# Reading a Minibinder Interface on a Peptidoglycan Binding Protein

A tryptophan, with a phenylalanine one helical turn away and arginines nearby, marks the binding site on our target, a peptidoglycan binding protein. We examine variants of a 72-residue minibinder, each built on the running best and compared with it. All structures and binding effects here are computed predictions, not experimental results.

Target sequence: MTNVDRLIDELIGREGGFVDDPADRGGPTRWGITEQVARAYGYNGDMRQLARATAVEIYRKRYWSGPRFDEVATIYPRVAAELLDTGVNMGPVVAARMLQRGLNLLNDQARAYPDIGVDGAVGPMTIAALRQYKARRGARGEDVLIKILDGLQVSRYAEITEARPANERFFFGWIDHRIGQA

Starting binder sequence: QETPVDRVIRIARNTAERRGYEALKRLYERVFYGGLGFQLMDSDDPNFFLSDAFQELFDRFEDLLEEFEALQ

The predicted pose of the binder on its target:
Amino acid sequence: MTNVDRLIDELIGREGGFVDDPADRGGPTRWGITEQVARAYGYNGDMRQLARATAVEIYRKRYWSGPRFDEVATIYPRVAAELLDTGVNMGPVVAARMLQRGLNLLNDQARAYPDIGVDGAVGPMTIAALRQYKARRGARGEDVLIKILDGLQVSRYAEITEARPANERFFFGWIDHRIGQA
Amino acid sequence: QETPVDRVIRIARNTAERRGYEALKRLYERVFYGGLGFQLMDSDDPNFFLSDAFQELFDRFEDLLEEFEALQ
């Protein structure tokens, strides 16, 4: 079982099954996937019979290959795992922006590689910057980038909590559960 | 039409009824700390945790937790 599959398994957990509720006009849910999402990803069968492996593939498309974190993994696999973890909790766009911000901060005023757009979409410009960063910093560069991503996650949770103080009840748990788990 | 919040609360209530209060508490952890909430709400909003929908989800999930805690 790959590290990606383990993280997706944790998202799914052991919950599942078909809920046959008379008020269930929004469609059934299996493995945490709604009928709407399943249909959008090409599953046309009975939701009660949605295989766990199919659900894993939908999550992989949504949180791993779709945001191109699989391409990041070809360069820095532990960074890619960190992005997946952040992405399943905060969304892949937020995770990608954190990577892009980190790469811009580390380019030595664009001497090592140009600044990239912080648009939340991992594309050829982001991958090129990451390759140049790795060429300069090697394996130690991965450690540093993970520390930056963890710090940006902490900062994001702090910002969210300051903007909406009702989130103070979550802040301890967010830090405890989400930081350092890549 | 069922809202995304209604959907998550329906799933949570069914979990509590069929699998018990401890299963509901585990679901709470996955929804609010484990990413399942973002997935079940089918969100792509970078400001999800600031949204009124997130607050509504929490308020109603907390009410459900209190309801089932009282049954212990």
């Amino acid at each position: 079982m790959t590290n990606v599959d383990r993280l997706i398994d944790e998202l799914i957990g052991r919950e599942g099954g078909f809920v046959d509720d008379p008020a269930d006009r929004g469609g059934p849910t299996r493995w945490g996937i709604t009928e709407q999402v399943a249909r959008a990803y090409g599953y046309n069968g009975d939701m009660r019979q949605l295989a766990r492996a199919t659900a894993v593939e939908i999550y992989r498309k949504r949180y791993w290959s779709g945001p191109r974190f699989d391409e990041v993994a070809t360069i820095y696999p532990r960074v890619a795992a960190e992005l997946l973890d952040t992405g399943v909790n905060m969304g892949p766009v937020v995770a990608a922006r954190m990577l892009q911000r980190g790469l811009n901060l580390l380019n030595d005023q664009a001497r090592a590689y140009p600044d990239i757009g912080v648009d939340g979409a991992v594309g050829p410009m982001t991958i090129a910057a990451l390759r140049q960063y790795k060429a300069r910093r090697g394996a130690r560069g991965e450690d540093v980038l993970i520390k930056i991503l963890d710090g940006l996650q902490v900062s994001r949770y702090a910002e969210i909590t300051e903007a909406r103080p009702a989130n103070e009840r979550f802040f301890f748990g967010w830090i405890d559960h989400r930081i350092g788990q890549a | 039409q069922e809202t995304p919040v209604d959907r998550v609360i329906r799933i949570a209530r069914n979990t509590a009824e069929r699998r018990g209060y401890e299963a509901l508490k585990r679901l709470y952890e996955r929804v609010f700390y484990g990413g399942l909430g973002f997935q079940l709400m089918d969100s792509d909003d970078p400001n999800f945790f600031l949204s009124d929908a997130f607050q509504e989800l929490f308020d109603r999930f907390e009410d459900l937790l209190e309801e089932f805690e009282a049954l212990q």

That tryptophan is target Trp174, and its neighbor is Phe170. Every mutation below is in the binder.

## Variant 1

Q: What does F38R do in helix 3?

A: It ranks higher and becomes the running best. Like the original phenylalanine, binder Arg38 lies against target Met90 and Gly91, but it also hydrogen-bonds to the backbone of Asn89 and Met90. Arginine probably suits this spot because its stem preserves packing while its tip satisfies carbonyl oxygens.

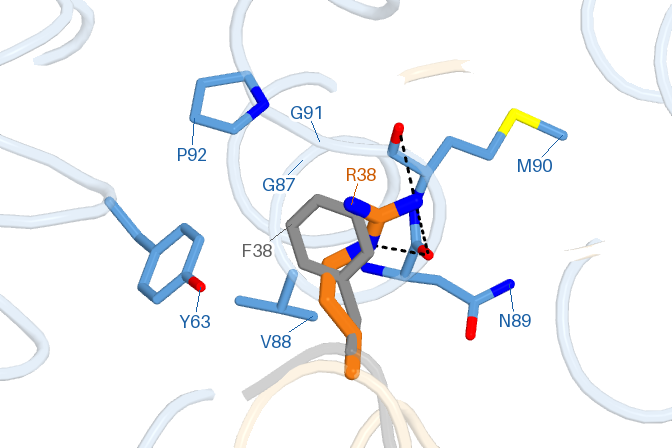
F38R near target Asn89, Met90 and Gly91, with the old side chain gray, the new one orange and target residues blue. Dashes in these pictures mark polar contacts in a single prediction; the text follows the consensus of the predictions, so the two can differ.

## Variant 2

Q: How does D42K, in the loop after helix 3, fare?

A: It ranks far lower. Binder Asp42 touches target Val37 and forms a salt bridge with Arg62, whereas lysine meets target Thr34 and hydrogen-bonds to Gln36. Positive charge near an arginine may be costly, and binder salt bridges elsewhere also break.

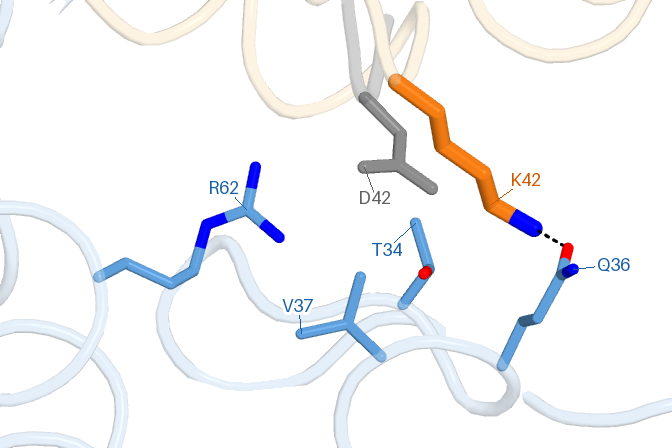
D42K with target Thr34, Gln36, Val37 and Arg62.

## Variant 3

Q: What about L50F, further along that loop?

A: This mutation is predicted to destabilize the complex. The ring retains leucine's contact with target Ile160 and adds Glu159 and Ala163, while the backbone bond to Arg164 survives. However, binder Arg38 loses its bond to target Asn89, suggesting that bulk here disturbs the fit elsewhere.

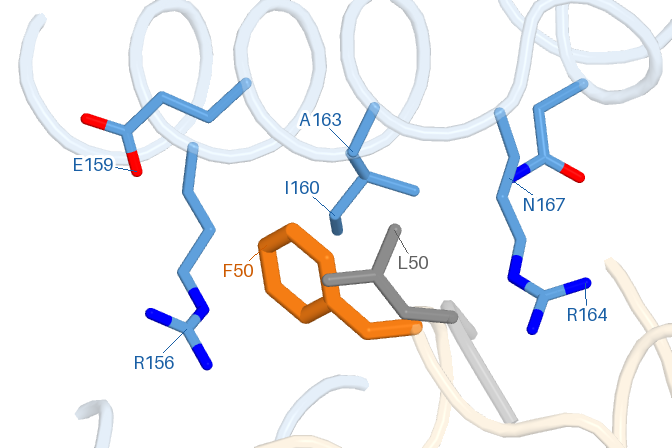
L50F beside target Glu159, Ile160, Ala163 and Arg164.

## Variant 4

Q: What happens when R30I in helix 2 accompanies R38L?

A: The pair ranks lower. Binder position 30 trades hydrogen bonds to the backbone of target Leu11 and Ile12 for contact with Phe18. Binder Leu38 touches target Asn89 and Met90, but its side chain cannot hydrogen-bond. Losing these polar anchors probably hurts, though neither mutation is tested alone.

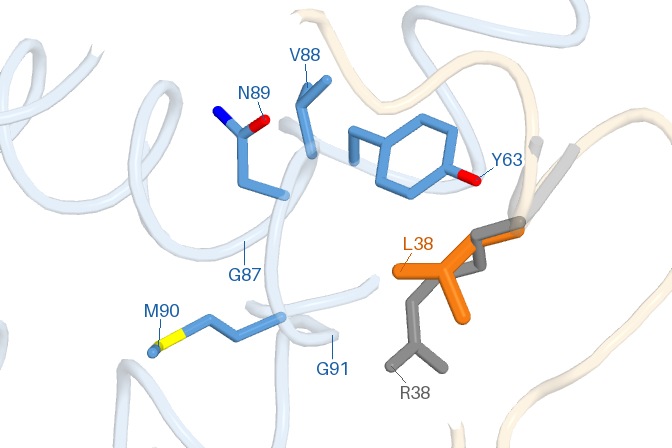
R38L beside target Asn89, Met90 and Gly91.

## Variant 5

Q: Where do E2L, near the N-terminus, and G34W, ending helix 2, leave us?

A: The ranking is essentially unchanged, so neither is kept. Binder position 2 goes from grazing target Gly26 to having no lasting partner. Binder Trp34 rests against target Glu10, His177 and Arg178, where glycine offered little. Added contact need not improve a design.

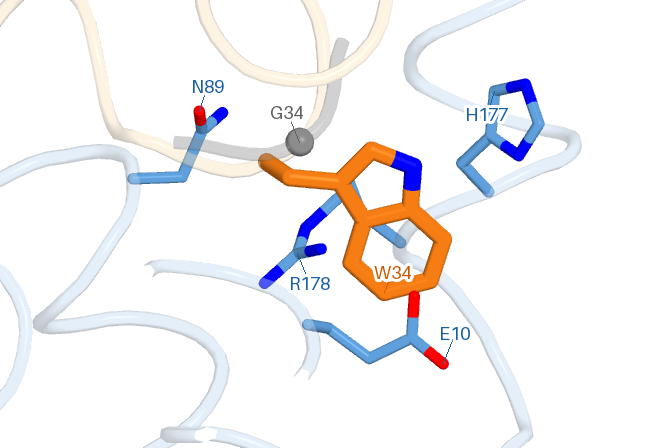
G34W among target Glu10, Asn89, His177 and Arg178.

## Variant 6

Q: How does R10Q in helix 1 compare?

A: It is predicted to stabilize the complex and joins F38R in the running best. Salt bridges to target Asp20 and Asp24 give way to contacts with Arg25 and Gly26. Binder Asn14 and Thr15 also reach target Val19, so the shorter, neutral glutamine may help the helix settle against this target loop.

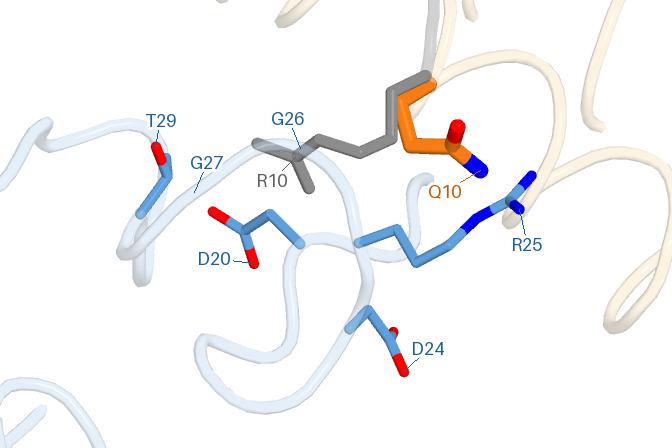
R10Q near target Asp20, Asp24, Arg25 and Gly26.

## Variant 7

Q: What follows from Q39F in helix 3?

A: The variant ranks lower. Glutamine touches target Tyr59 and hydrogen-bonds to Arg62, Tyr63 and the Gly32 backbone. Phenylalanine sits among target Ile33, Tyr59 and Tyr63 without those bonds. Despite its aromatic lining, this spot appears to prefer an amide that both donates and accepts hydrogen bonds.

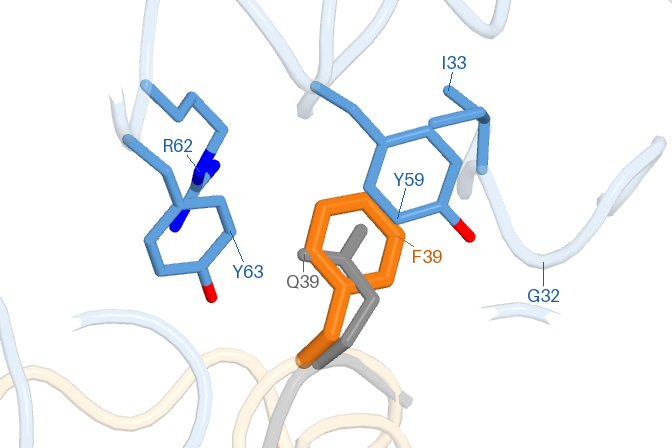
Q39F with target Gly32, Ile33, Tyr59, Arg62 and Tyr63.

## Variant 8

Q: And G35M, in the turn between helices 2 and 3?

A: It is predicted to destabilize the complex severely. Glycine only skims target Leu11, Val88 and Asn89. Methionine presses against target Tyr59 and Val88, the binder shifts, and helix 1 loses contacts. The turn probably lacks room for a long side chain.

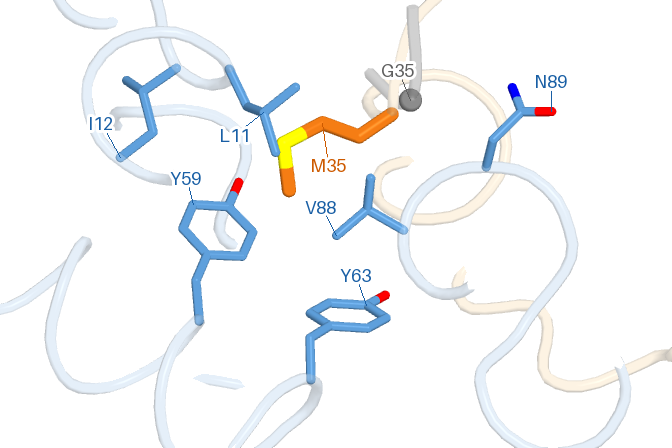
G35M near target Leu11, Tyr59, Val88 and Asn89.

## Variant 9

Q: How does D42T perform alongside D52A in helix 4?

A: Together they rank lower. Binder Thr42 touches target Thr34 and Val37 but gives up the Arg62 salt bridge, while binder Ala52 loses the bridge to target Arg164. Removing these acids plausibly costs attraction, but their shares cannot be separated.

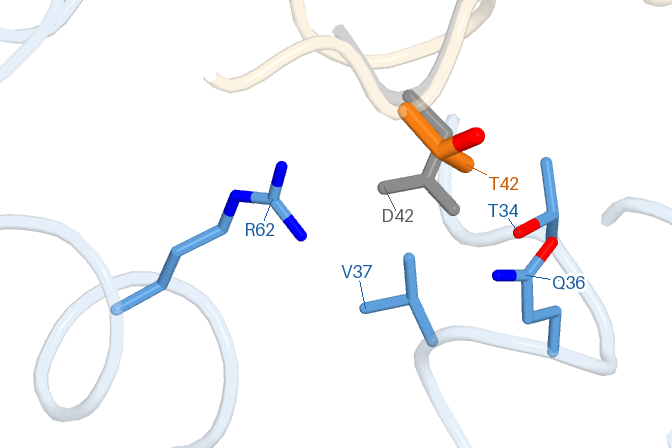
D42T beside target Thr34, Val37 and Arg62.

## Variant 10

Q: What is the effect of F58L in helix 4?

A: The design ranks far lower. Leucine meets the same target residues as phenylalanine, Arg169 and Phe170, so the local contacts do not explain the drop. Helix 1 contacts rearrange too, but the connection is uncertain.

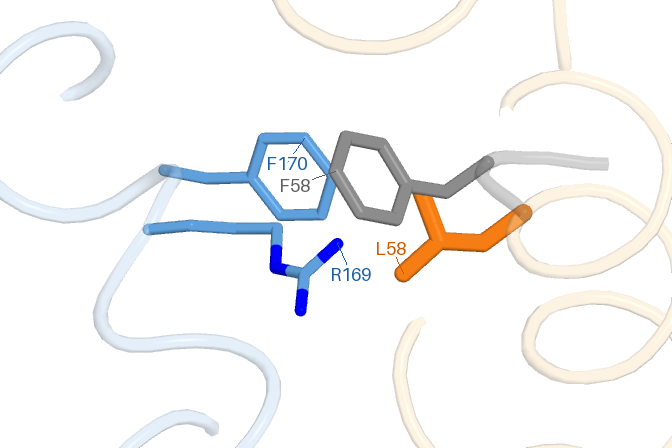
F58L with target Arg169 and Phe170.

## Variant 11

Q: What does N47M do in the loop before helix 4?

A: Strong destabilization is predicted. Asparagine hydrogen-bonds to target Arg156, which methionine merely brushes. A thioether is a poor substitute for an amide oxygen as an acceptor, and that likely contributes to the loss.

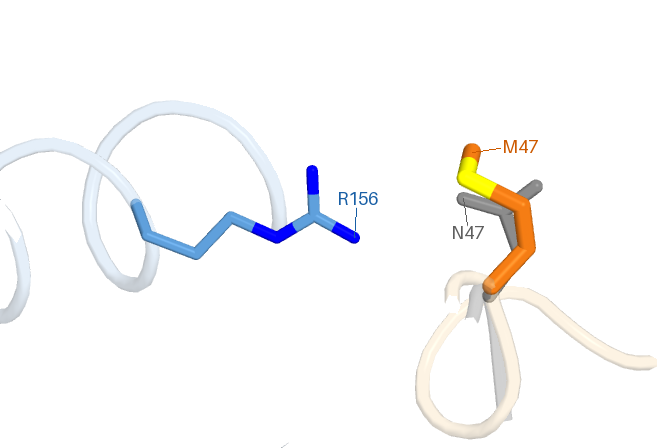
N47M next to target Arg156.

## Variant 12

Q: Where does the loop mutation D42L rank?

A: Far lower than the running best. Leucine leans on target Gln36 and Val37, but the Arg62 salt bridge disappears, along with some helix 1 contacts. Hydrophobic bulk here apparently fails to compensate.

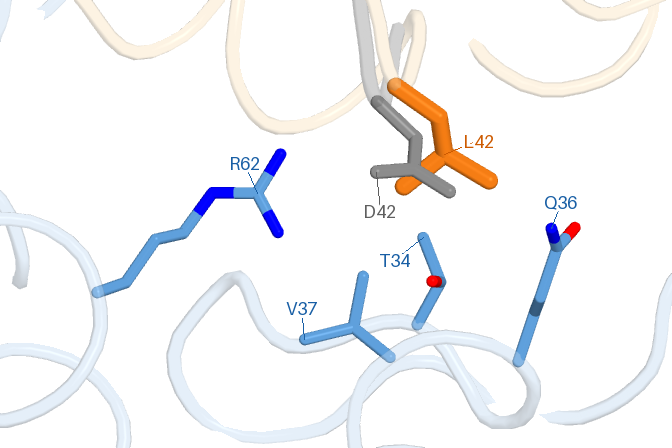
D42L near target Gln36, Val37 and Arg62.

## Variant 13

Q: How does the complex respond to Y33S in helix 2?

A: The mutation is predicted to destabilize it greatly. Tyrosine spreads across target Phe170, Gly173, Trp174 and His177, while serine scarcely reaches Trp174 and Arg178. The target's glycine probably leaves a hollow that a ring can fill and serine cannot.

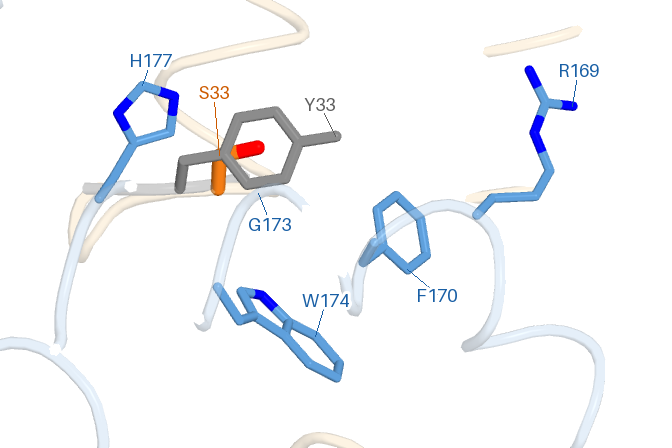
Y33S with target Phe170, Gly173, Trp174 and His177.

## Variant 14

Q: What comes of T15F in helix 1?

A: This variant ranks much lower. Both side chains touch target Phe18, but the hydrogen bond to the target Val19 backbone is lost with threonine. Binder Gln10, Ile11 and Asn14 also lose contacts, suggesting that the ring unsettles this helix.

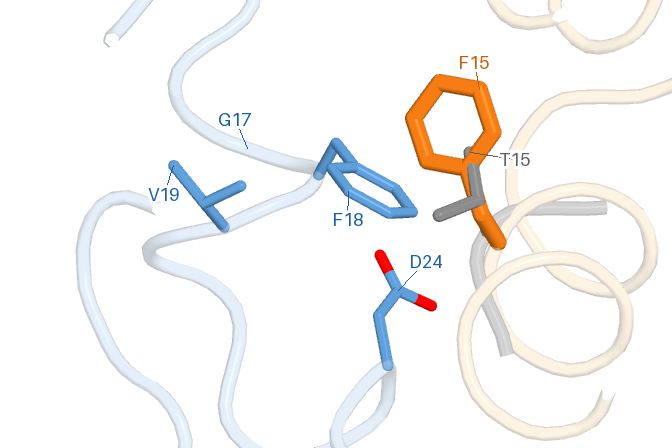
T15F beside target Phe18 and Val19.

## Variant 15

Q: And S51V, just before helix 4?

A: Valine ranks lower. Binder Ser51 makes a backbone hydrogen bond with target Arg164, whereas valine has only glancing contact. Its branched side chain may disfavor the loop shape that the bond requires.

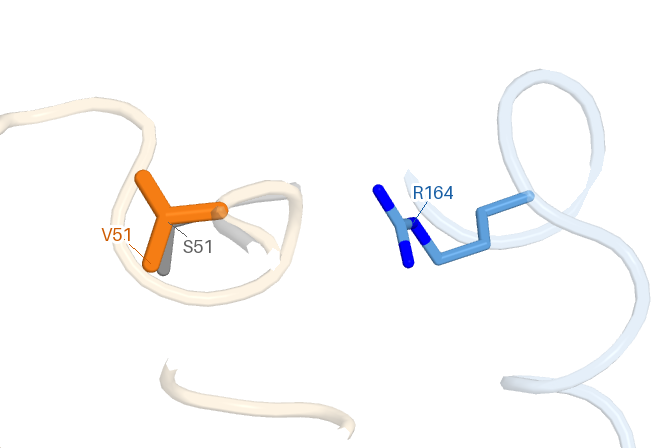
S51V next to target Arg164.

## Variant 16

Q: What does D42I do in the loop after helix 3?

A: It is predicted to destabilize the complex. Isoleucine contacts target Thr34 and Val37 but cannot pair with Arg62, and binder Asp52 loses its bridge to target Arg164. The added packing seems not to repay these losses.

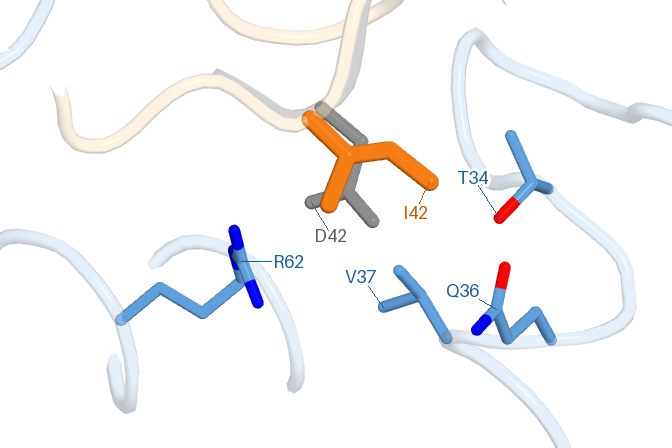
D42I with target Thr34, Val37 and Arg62.

## Variant 17

Q: How do D42G and F58A fare together?

A: They rank higher, and both enter the running best. Binder Gly42 gives up the salt bridge to target Arg62, and binder Ala58 retains only target Phe170. Meanwhile, binder Gln55 gains hydrogen bonds to target Asn167 and Arg169, and binder Gln39 settles against target Tyr63.

Very small residues may give their neighbors room to engage, although neither mutation can be credited alone. The earlier losses at these positions therefore do not show that aspartate or phenylalanine is indispensable.

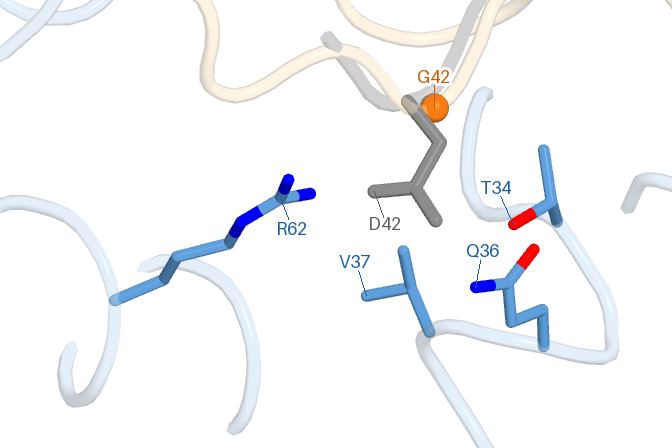
D42G near target Thr34, Val37 and Arg62.

## The resulting design

Variant 17 is the overall best. It carries R10Q, F38R, D42G and F58A and ranks far higher than the start. In its confidently predicted interface, target Arg62 pairs with binder Asp44.

Final binder sequence: QETPVDRVIQIARNTAERRGYEALKRLYERVFYGGLGRQLMGSDDPNFFLSDAFQELADRFEDLLEEFEALQ

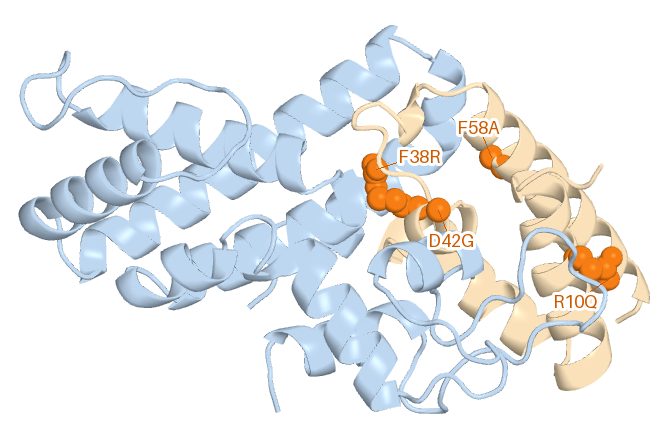
The whole final complex, with the target pale blue, the binder pale orange and side chains that differ from the start as orange spheres.

## What this target wants

The predictions favor aromatic cover over target Phe170 and Trp174. Binder Tyr33 has the clearest support, while Phe32, Phe49 and Phe54 share that patch but are not varied here.

Around it, they favor hydrogen-bonding residues on the binder: arginine at 38 for the target backbone, glutamine at 39 for target Tyr63, asparagine at 47 for target Arg156, and serine at 51 beside target Arg164. Binder acids at 44, 52, 59 and 62 complement the target's arginines. In helix 1, glutamine is preferred to arginine at 10 and threonine to phenylalanine at 15, although neither is a prominent contact in the final model.

The predictions also favor keeping glycine at binder position 35 and pairing glycine at 42 with alanine at 58. They disfavor bulky side chains at 35 and 42, a ring at 50, serine at 33, and hydrophobic replacements for the polar anchors at 38, 39, 47 and 51.